# An antibody against a RelE/ParE family toxin

A phenylalanine sits on a loop of this type II toxin-antitoxin RelE/ParE family toxin from Caulobacterales, just past the acidic end of a helix. The surrounding site includes several arginines, a histidine and the toxin's N-terminus.

The target sequence: MKVRISAPAAAELAAAVAYLWAENPTAARAVGAAIERAIESLTDFPHRGRSGQFPGTRELPVRNAPYVVIYAVRDEDVLVLRIRHTSRDPSP

The starting antibody Fv: VH: EVQLVESGGGLVQPGGSLRLSCAASGFTYDNSALHWVRQAPGKGLEWVAYINASADLTSYADSVKGRFTISADTSKNTAYLQMNSLRAEDTAVYYCARRKGKFDVGLAYWGQGTLVTVSS VL: DIQMTQSPSSLSASVGDRVTITCRASQSIYNYLAWYQQKPGKAPKLLIYSASYLASGVPSRFSGSRSGTDFTLTISSLQPEDFATYYCQQSWGEPWTFGQGTKVEIK

Predicted structure:
Amino acid sequence: MKVRISAPAAAELAAAVAYLWAENPTAARAVGAAIERAIESLTDFPHRGRSGQFPGTRELPVRNAPYVVIYAVRDEDVLVLRIRHTSRDPSP
Amino acid sequence: EVQLVESGGGLVQPGGSLRLSCAASGFTYDNSALHWVRQAPGKGLEWVAYINASADLTSYADSVKGRFTISADTSKNTAYLQMNSLRAEDTAVYYCARRKGKFDVGLAYWGQGTLVTVSS
Amino acid sequence: DIQMTQSPSSLSASVGDRVTITCRASQSIYNYLAWYQQKPGKAPKLLIYSASYLASGVPSRFSGSRSGTDFTLTISSLQPEDFATYYCQQSWGEPWTFGQGTKVEIK
Repeated sequence: MKVRISAPAAAELAAAVAYLWAENPTAARAVGAAIERAIESLTDFPHRGRSGQFPGTRELPVRNAPYVVIYAVRDEDVLVLRIRHTSRDPSP
Repeated sequence: EVQLVESGGGLVQPGGSLRLSCAASGFTYDNSALHWVRQAPGKGLEWVAYINASADLTSYADSVKGRFTISADTSKNTAYLQMNSLRAEDTAVYYCARRKGKFDVGLAYWGQGTLVTVSS
Repeated sequence: DIQMTQSPSSLSASVGDRVTITCRASQSIYNYLAWYQQKPGKAPKLLIYSASYLASGVPSRFSGSRSGTDFTLTISSLQPEDFATYYCQQSWGEPWTFGQGTKVEIK
């Protein structure tokens, strides 16, 4: 099954990179790459994420970055729904 | 044309080491993830290891974890499997295999395999 | 680990026969199931991905289906080149696991 990125998630990825770029372009590039690597890994290991807050969703924490990929496993594909910063939506 | 070629197999004693290579042509290594899959003589297929296209995420079967290390040099379109502390049960043909594209599923491209024999 | 139980282990069939091979997953794997064909001395060849989609260049006599955790590979009319060993493989969970294989032999 293919991995697809929703328009909201694509915008959130771009925003995460843009947020960091003004102060630290090296960190911005590293965070963008880390998020992309996490998304790509769902092609091979879609089960890696934990069950999400909402029914039918799963969450994959991004290694070495404070972001979580929120996605759904569908009959035809994996859909990345959101890319969320962990400090804005912390789980206790 | 996409081509994967394994090399580095051979005869080694238990406890020994070998390094396998998987050279790719027809696309860059960072197009898709690479997997190693092995097959003992007369037996079925067993997944061994994974490295992502950027060569910075890895995963291993429990039977090889701690002994085998997958790596890649994306500038050379080559992946490697460093096998240490080899055991008789590691005797197999080792295949490297890749997905067709970055987000495609299924291992569409396979090498011809390289034989590793671990015997006294 | 997700166990893939493949049946039968072997079968004998004639050219033109309809052949069905079954693979059962030990838990839900959604449609993360592939079928591979392997001939002696050759690397596996991808036949079916995502349970039911034919890989490029695979003849339409091959089909895959799913019912819950049971997956089926069907060859509608067996050809001489189809005598081989067939493996299912799940790609839902880590580690990836294969069925033990089904050898299809000439009768």

Numbering runs sequentially along each chain. Antibody residues are marked heavy or light, and unmarked residues, like that phenylalanine, F45, belong to the toxin. Every structure and every effect on binding was computed, not measured.

## Heavy CDR2 and its neighbouring loops

Binding after the first mutation, heavy L57D, was predicted to be far better than at the start. The leucine had rested against R37, whereas the aspartate formed salt bridges with R48 and R63. A negative charge apparently suited these arginines, and it was carried forward.

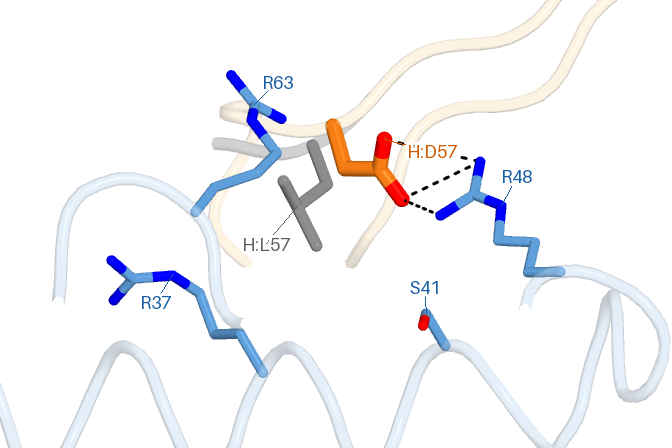
Heavy L57D near R37, R48 and R63, with the old side chain gray, the new one orange and toxin residues blue. In every panel, a dashed line is a polar contact in that particular model; the description keeps to bonds found in a majority of the models.

For heavy N52R, the computed call was weaker binding than the best design so far. The asparagine had only grazed R37. The arginine formed a salt bridge with D44 and a hydrogen bond to the E40 backbone, but heavy S59 lost contact with F45 and light E94 stopped packing against R48. Those losses may have outweighed the gains, and the mutation was dropped.

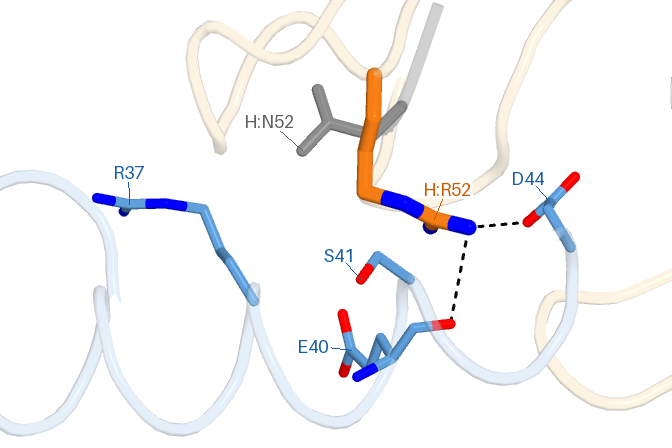
Heavy N52R with R37, E40 and D44.

On the next prediction, heavy N52R, heavy F103D and light W92A together would make binding stronger. The arginine paired with E40 and D44. Heavy 103 left V3, I39 and E40 to lie against K2 and bond with M1, backbone to backbone. Light 92 gave up P46 and V73 but retained its backbone bond to H47. All three were kept, though none could take individual credit.

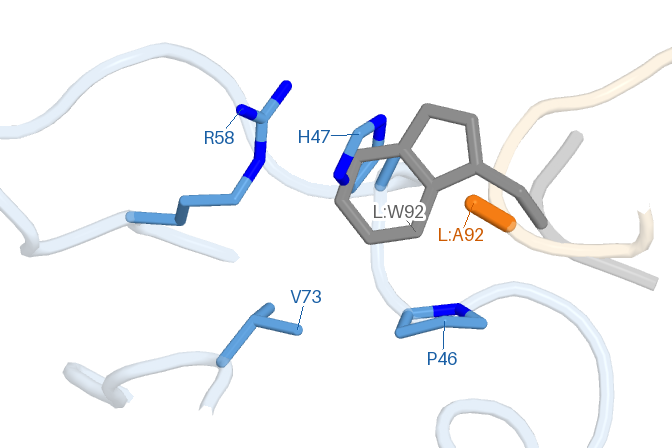
Light W92A with P46, H47, R58 and V73.

What heavy D57S, heavy R99N and light Y30G did together was sharply reduce predicted binding. The original residues had contacted R48, then T43 and D44, then V73 and R74, respectively. The variant could not be placed reliably on the toxin. Losing two salt bridges and a ring plausibly mattered, but their shares could not be separated.

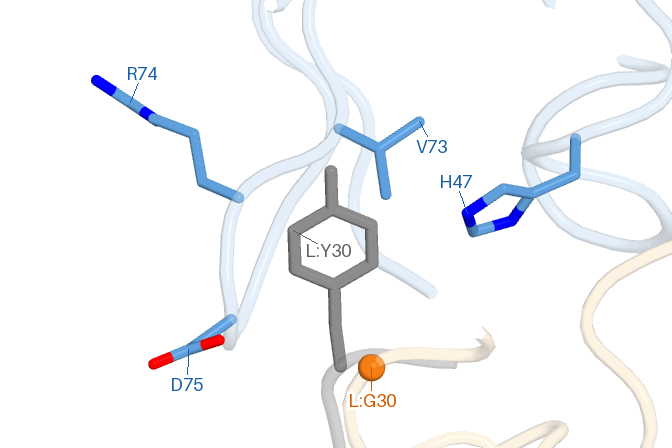
Light Y30G with H47, V73, R74 and D75.

Binding after light Y30I alone was modelled as worse than that of the best design so far. The tyrosine had lain against V73 and R74, while the isoleucine touched V73 and D75. A purely hydrocarbon side chain may have been a poor neighbour for this largely polar patch.

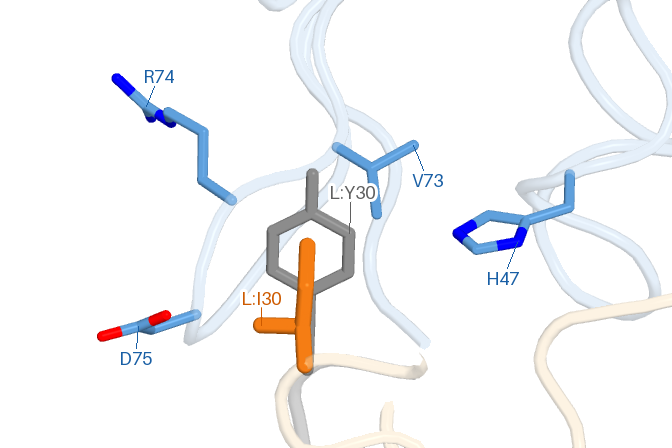
Light Y30I with H47, V73, R74 and D75.

For heavy D57W, the prediction was greatly weakened binding, with no dependable model of the complex. Tryptophan could not replace the aspartate's salt bridge to R48 and added considerable bulk. Like the first trial, this suggested a preference for an acid over a hydrophobic residue here.

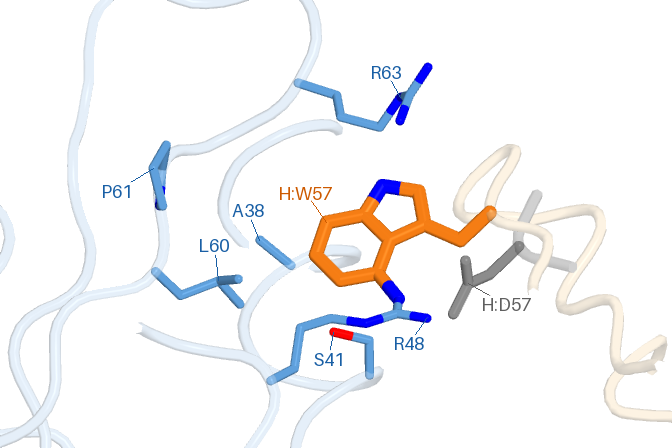
Heavy D57W with S41, R48 and R63.

## Around the toxin's N-terminus

According to the model, heavy V105F would make binding weaker. The valine had nestled against M1, but the phenylalanine found no lasting partner, and heavy D103 and light Y32 also lost their M1 contacts. The larger ring probably disturbed the fit around the methionine.

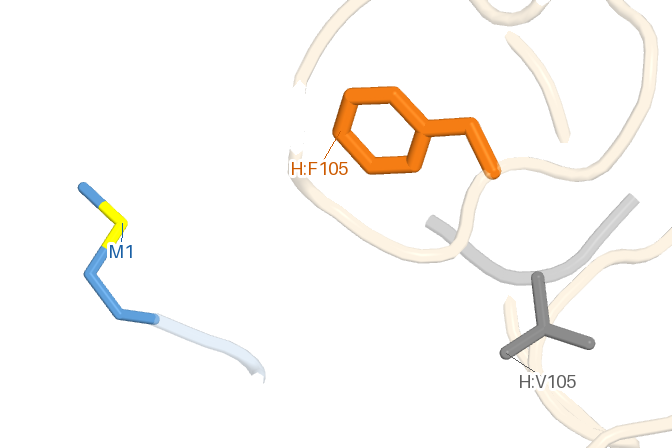
Heavy V105F with M1.

What light Y32K did, basically, was lower predicted binding. The tyrosine had spanned M1 and P46. The lysine kept M1 and hydrogen-bonded to the backbones of R74 and D75, but let go of P46. Bonds from a flexible side chain seemingly did not repay the loss of the ring.

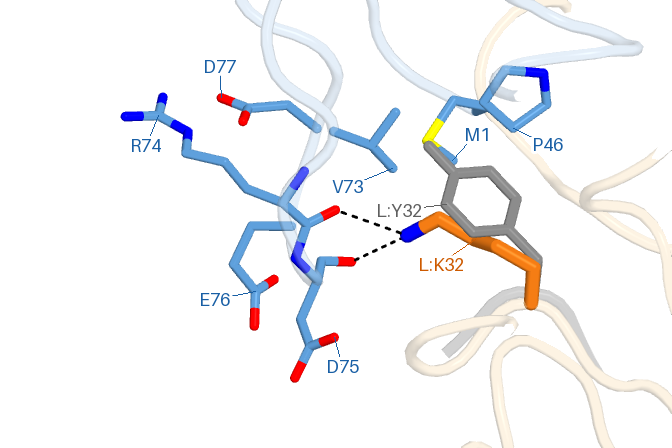
Light Y32K with M1, P46, R74 and D75.

Binding after heavy S59G, heavy D103G and light S28T was predicted to be far worse than that of the best design so far. The glycines gave up packing against F45 and K2, respectively, although the backbone bond to M1 survived. Light 28 only skimmed H47 either way. Lost packing and looser loops could explain the drop, but no single mutation was isolated.

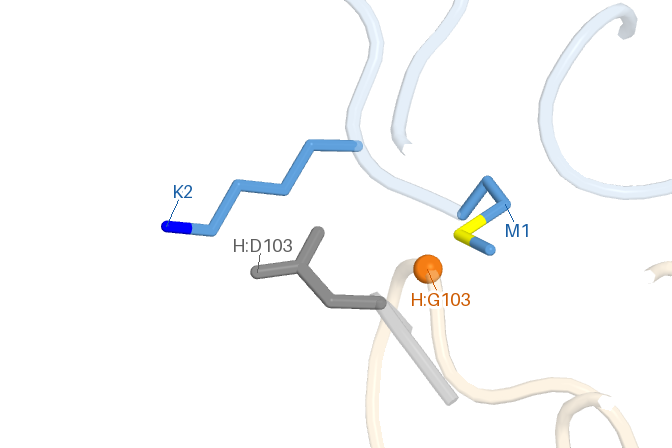
Heavy D103G with M1 and K2.

## The acidic helix and F45

For heavy R52S, computed binding was essentially unchanged. The serine surrendered the salt bridges to E40 and D44, while heavy H35 regained a bond to D44 and heavy D56 paired again with R37, perhaps compensating. The arginine stayed, but it looked dispensable, hinting that the third trial's gain owed more to one or both of its companions.

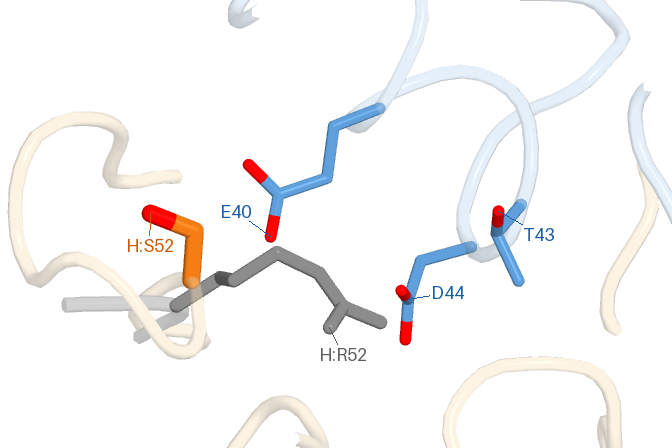
Heavy R52S with E40, T43 and D44.

On the next prediction, heavy S59T would weaken binding. Both side chains touched F45, and the only contact lost was a hydrogen bond from heavy S54 to E40. The contacts did not clearly explain the cost of the added methyl group.

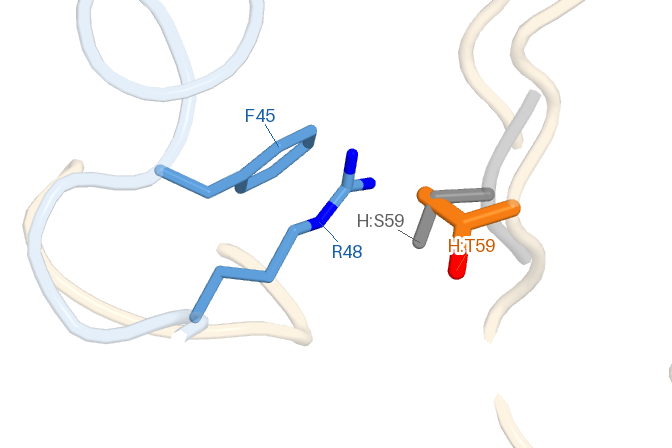
Heavy S59T with F45 and R48.

What heavy Y50N did was cut predicted binding severely. The asparagine still hydrogen-bonded to D44 and touched F45, but no longer packed against D44, and the heavy S54 bond to E40 disappeared. The tyrosine's value probably lay in its broad ring covering both D44 and F45.

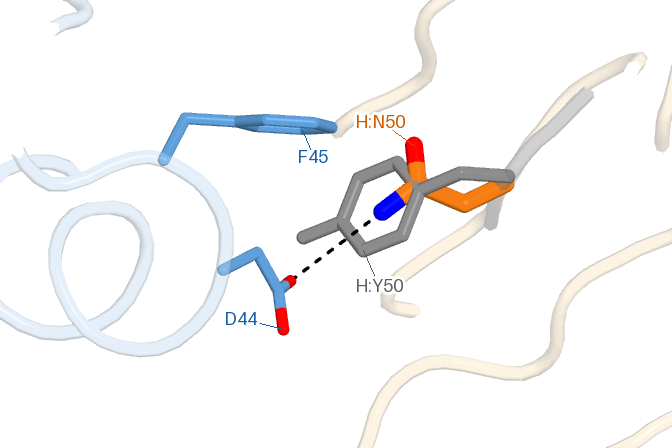
Heavy Y50N with D44 and F45.

## The polar surroundings of D75, R63 and H47

Binding after light N31L was expected to fall below that of the best design so far. The leucine lay against M1 and D75 but could not reproduce the asparagine's hydrogen bond to the D75 backbone. Heavy S54 again lost E40. The polar bonds appeared to be worth more than the added packing.

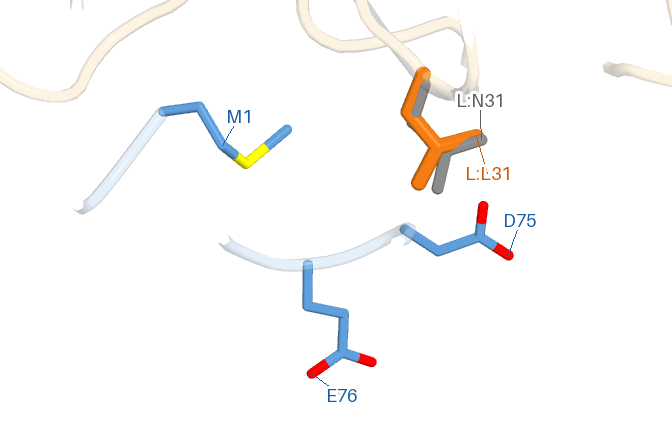
Light N31L with M1, D75 and E76.

For heavy D56G, the computed call was weakened binding. The aspartate had held R63 through a salt bridge and a backbone hydrogen bond, whereas the glycine hardly reached it. This again suggested that acids suited the toxin's arginines.

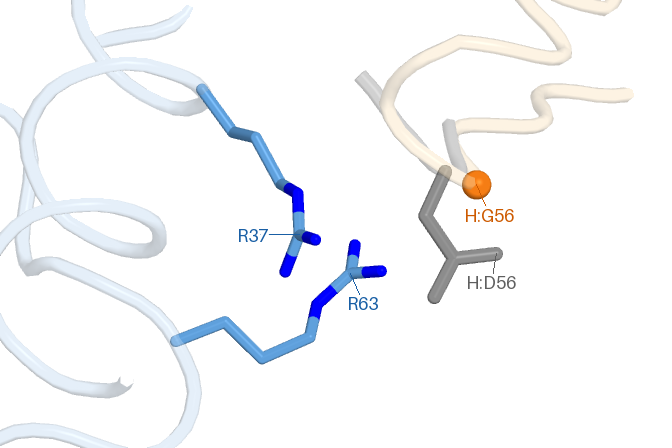
Heavy D56G with R37 and R63.

As modelled, light G93L would make binding weaker. The glycine had just brushed F45 and H47. The leucine settled against H47, but heavy S59 came away from F45, so the extra bulk may have shifted the neighbouring fit.

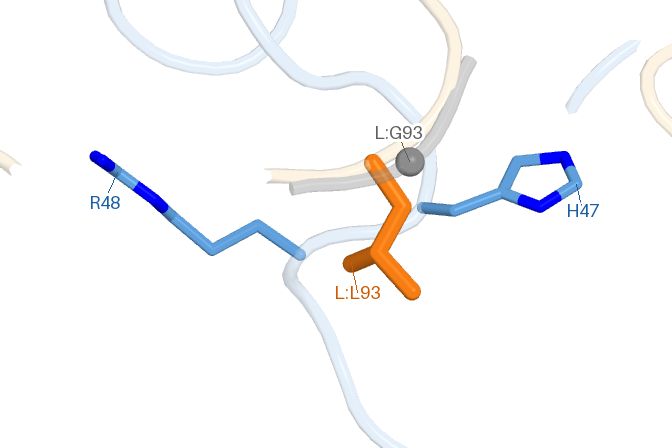
Light G93L with H47 and R48.

What light Y30Q did was boost predicted binding. The glutamine preserved the tyrosine's contacts with V73 and R74, reached D75 and hydrogen-bonded to H47. Elsewhere, the heavy A55 backbone gained a bond to R63. The amide apparently offered a polar match that isoleucine could not, and the mutation was kept.

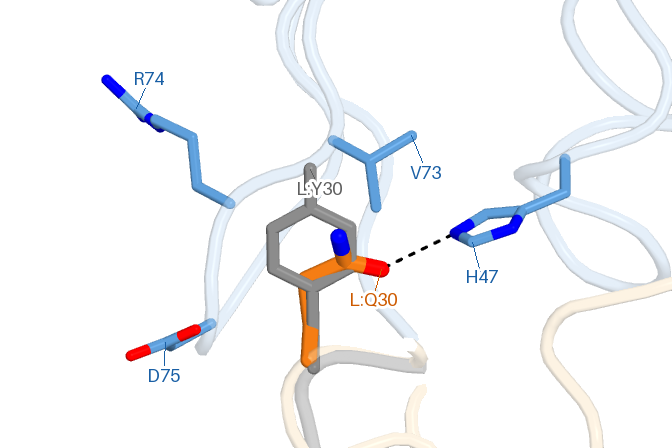
Light Y30Q with H47, V73, R74 and D75.

Binding after light Y53A was predicted to be on par with that of the best design so far. The tyrosine had made only glancing contact with E76 and the alanine made no stable contact, so there was probably little to lose. The tyrosine stayed.

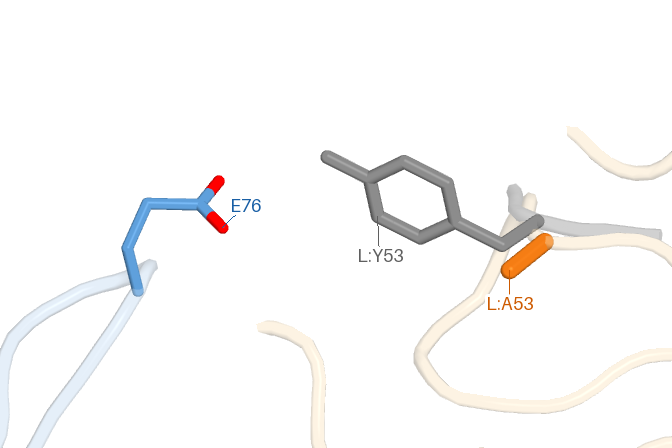
Light Y53A with E76.

## The whole interface

The best design overall carried heavy N52R, L57D and F103D with light Y30Q and W92A. Its interface was modelled with confidence, and it was predicted to bind far better than the starting antibody.

Its sequence: VH: EVQLVESGGGLVQPGGSLRLSCAASGFTYDNSALHWVRQAPGKGLEWVAYIRASADDTSYADSVKGRFTISADTSKNTAYLQMNSLRAEDTAVYYCARRKGKDDVGLAYWGQGTLVTVSS VL: DIQMTQSPSSLSASVGDRVTITCRASQSIQNYLAWYQQKPGKAPKLLIYSASYLASGVPSRFSGSRSGTDFTLTISSLQPEDFATYYCQQSAGEPWTFGQGTKVEIK

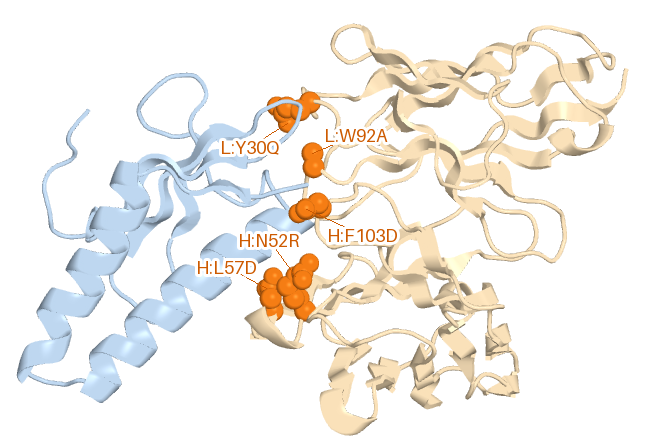
The final complex, with the toxin pale blue, the antibody pale orange and the side chains changed from the start as orange spheres.

The predictions favored acids at heavy 56 and 57, facing R63 and R48, and tyrosine rings at heavy 50, over D44 and F45, and at light 32, over M1 and P46. Heavy W47 and light W96 also lined F45, though neither was varied. Near H47 and D75, the preference was for hydrogen-bonding amides, with glutamine at light 30 and asparagine at light 31. Compact residues fared best at three positions: serine at heavy 59, valine at heavy 105 and glycine at light 93.

Heavy 52 and light 53 tolerated smaller side chains. What the predictions discouraged was removing the acids, trading away the two central tyrosines, making the amide positions hydrophobic, or adding bulk beside M1 and F45.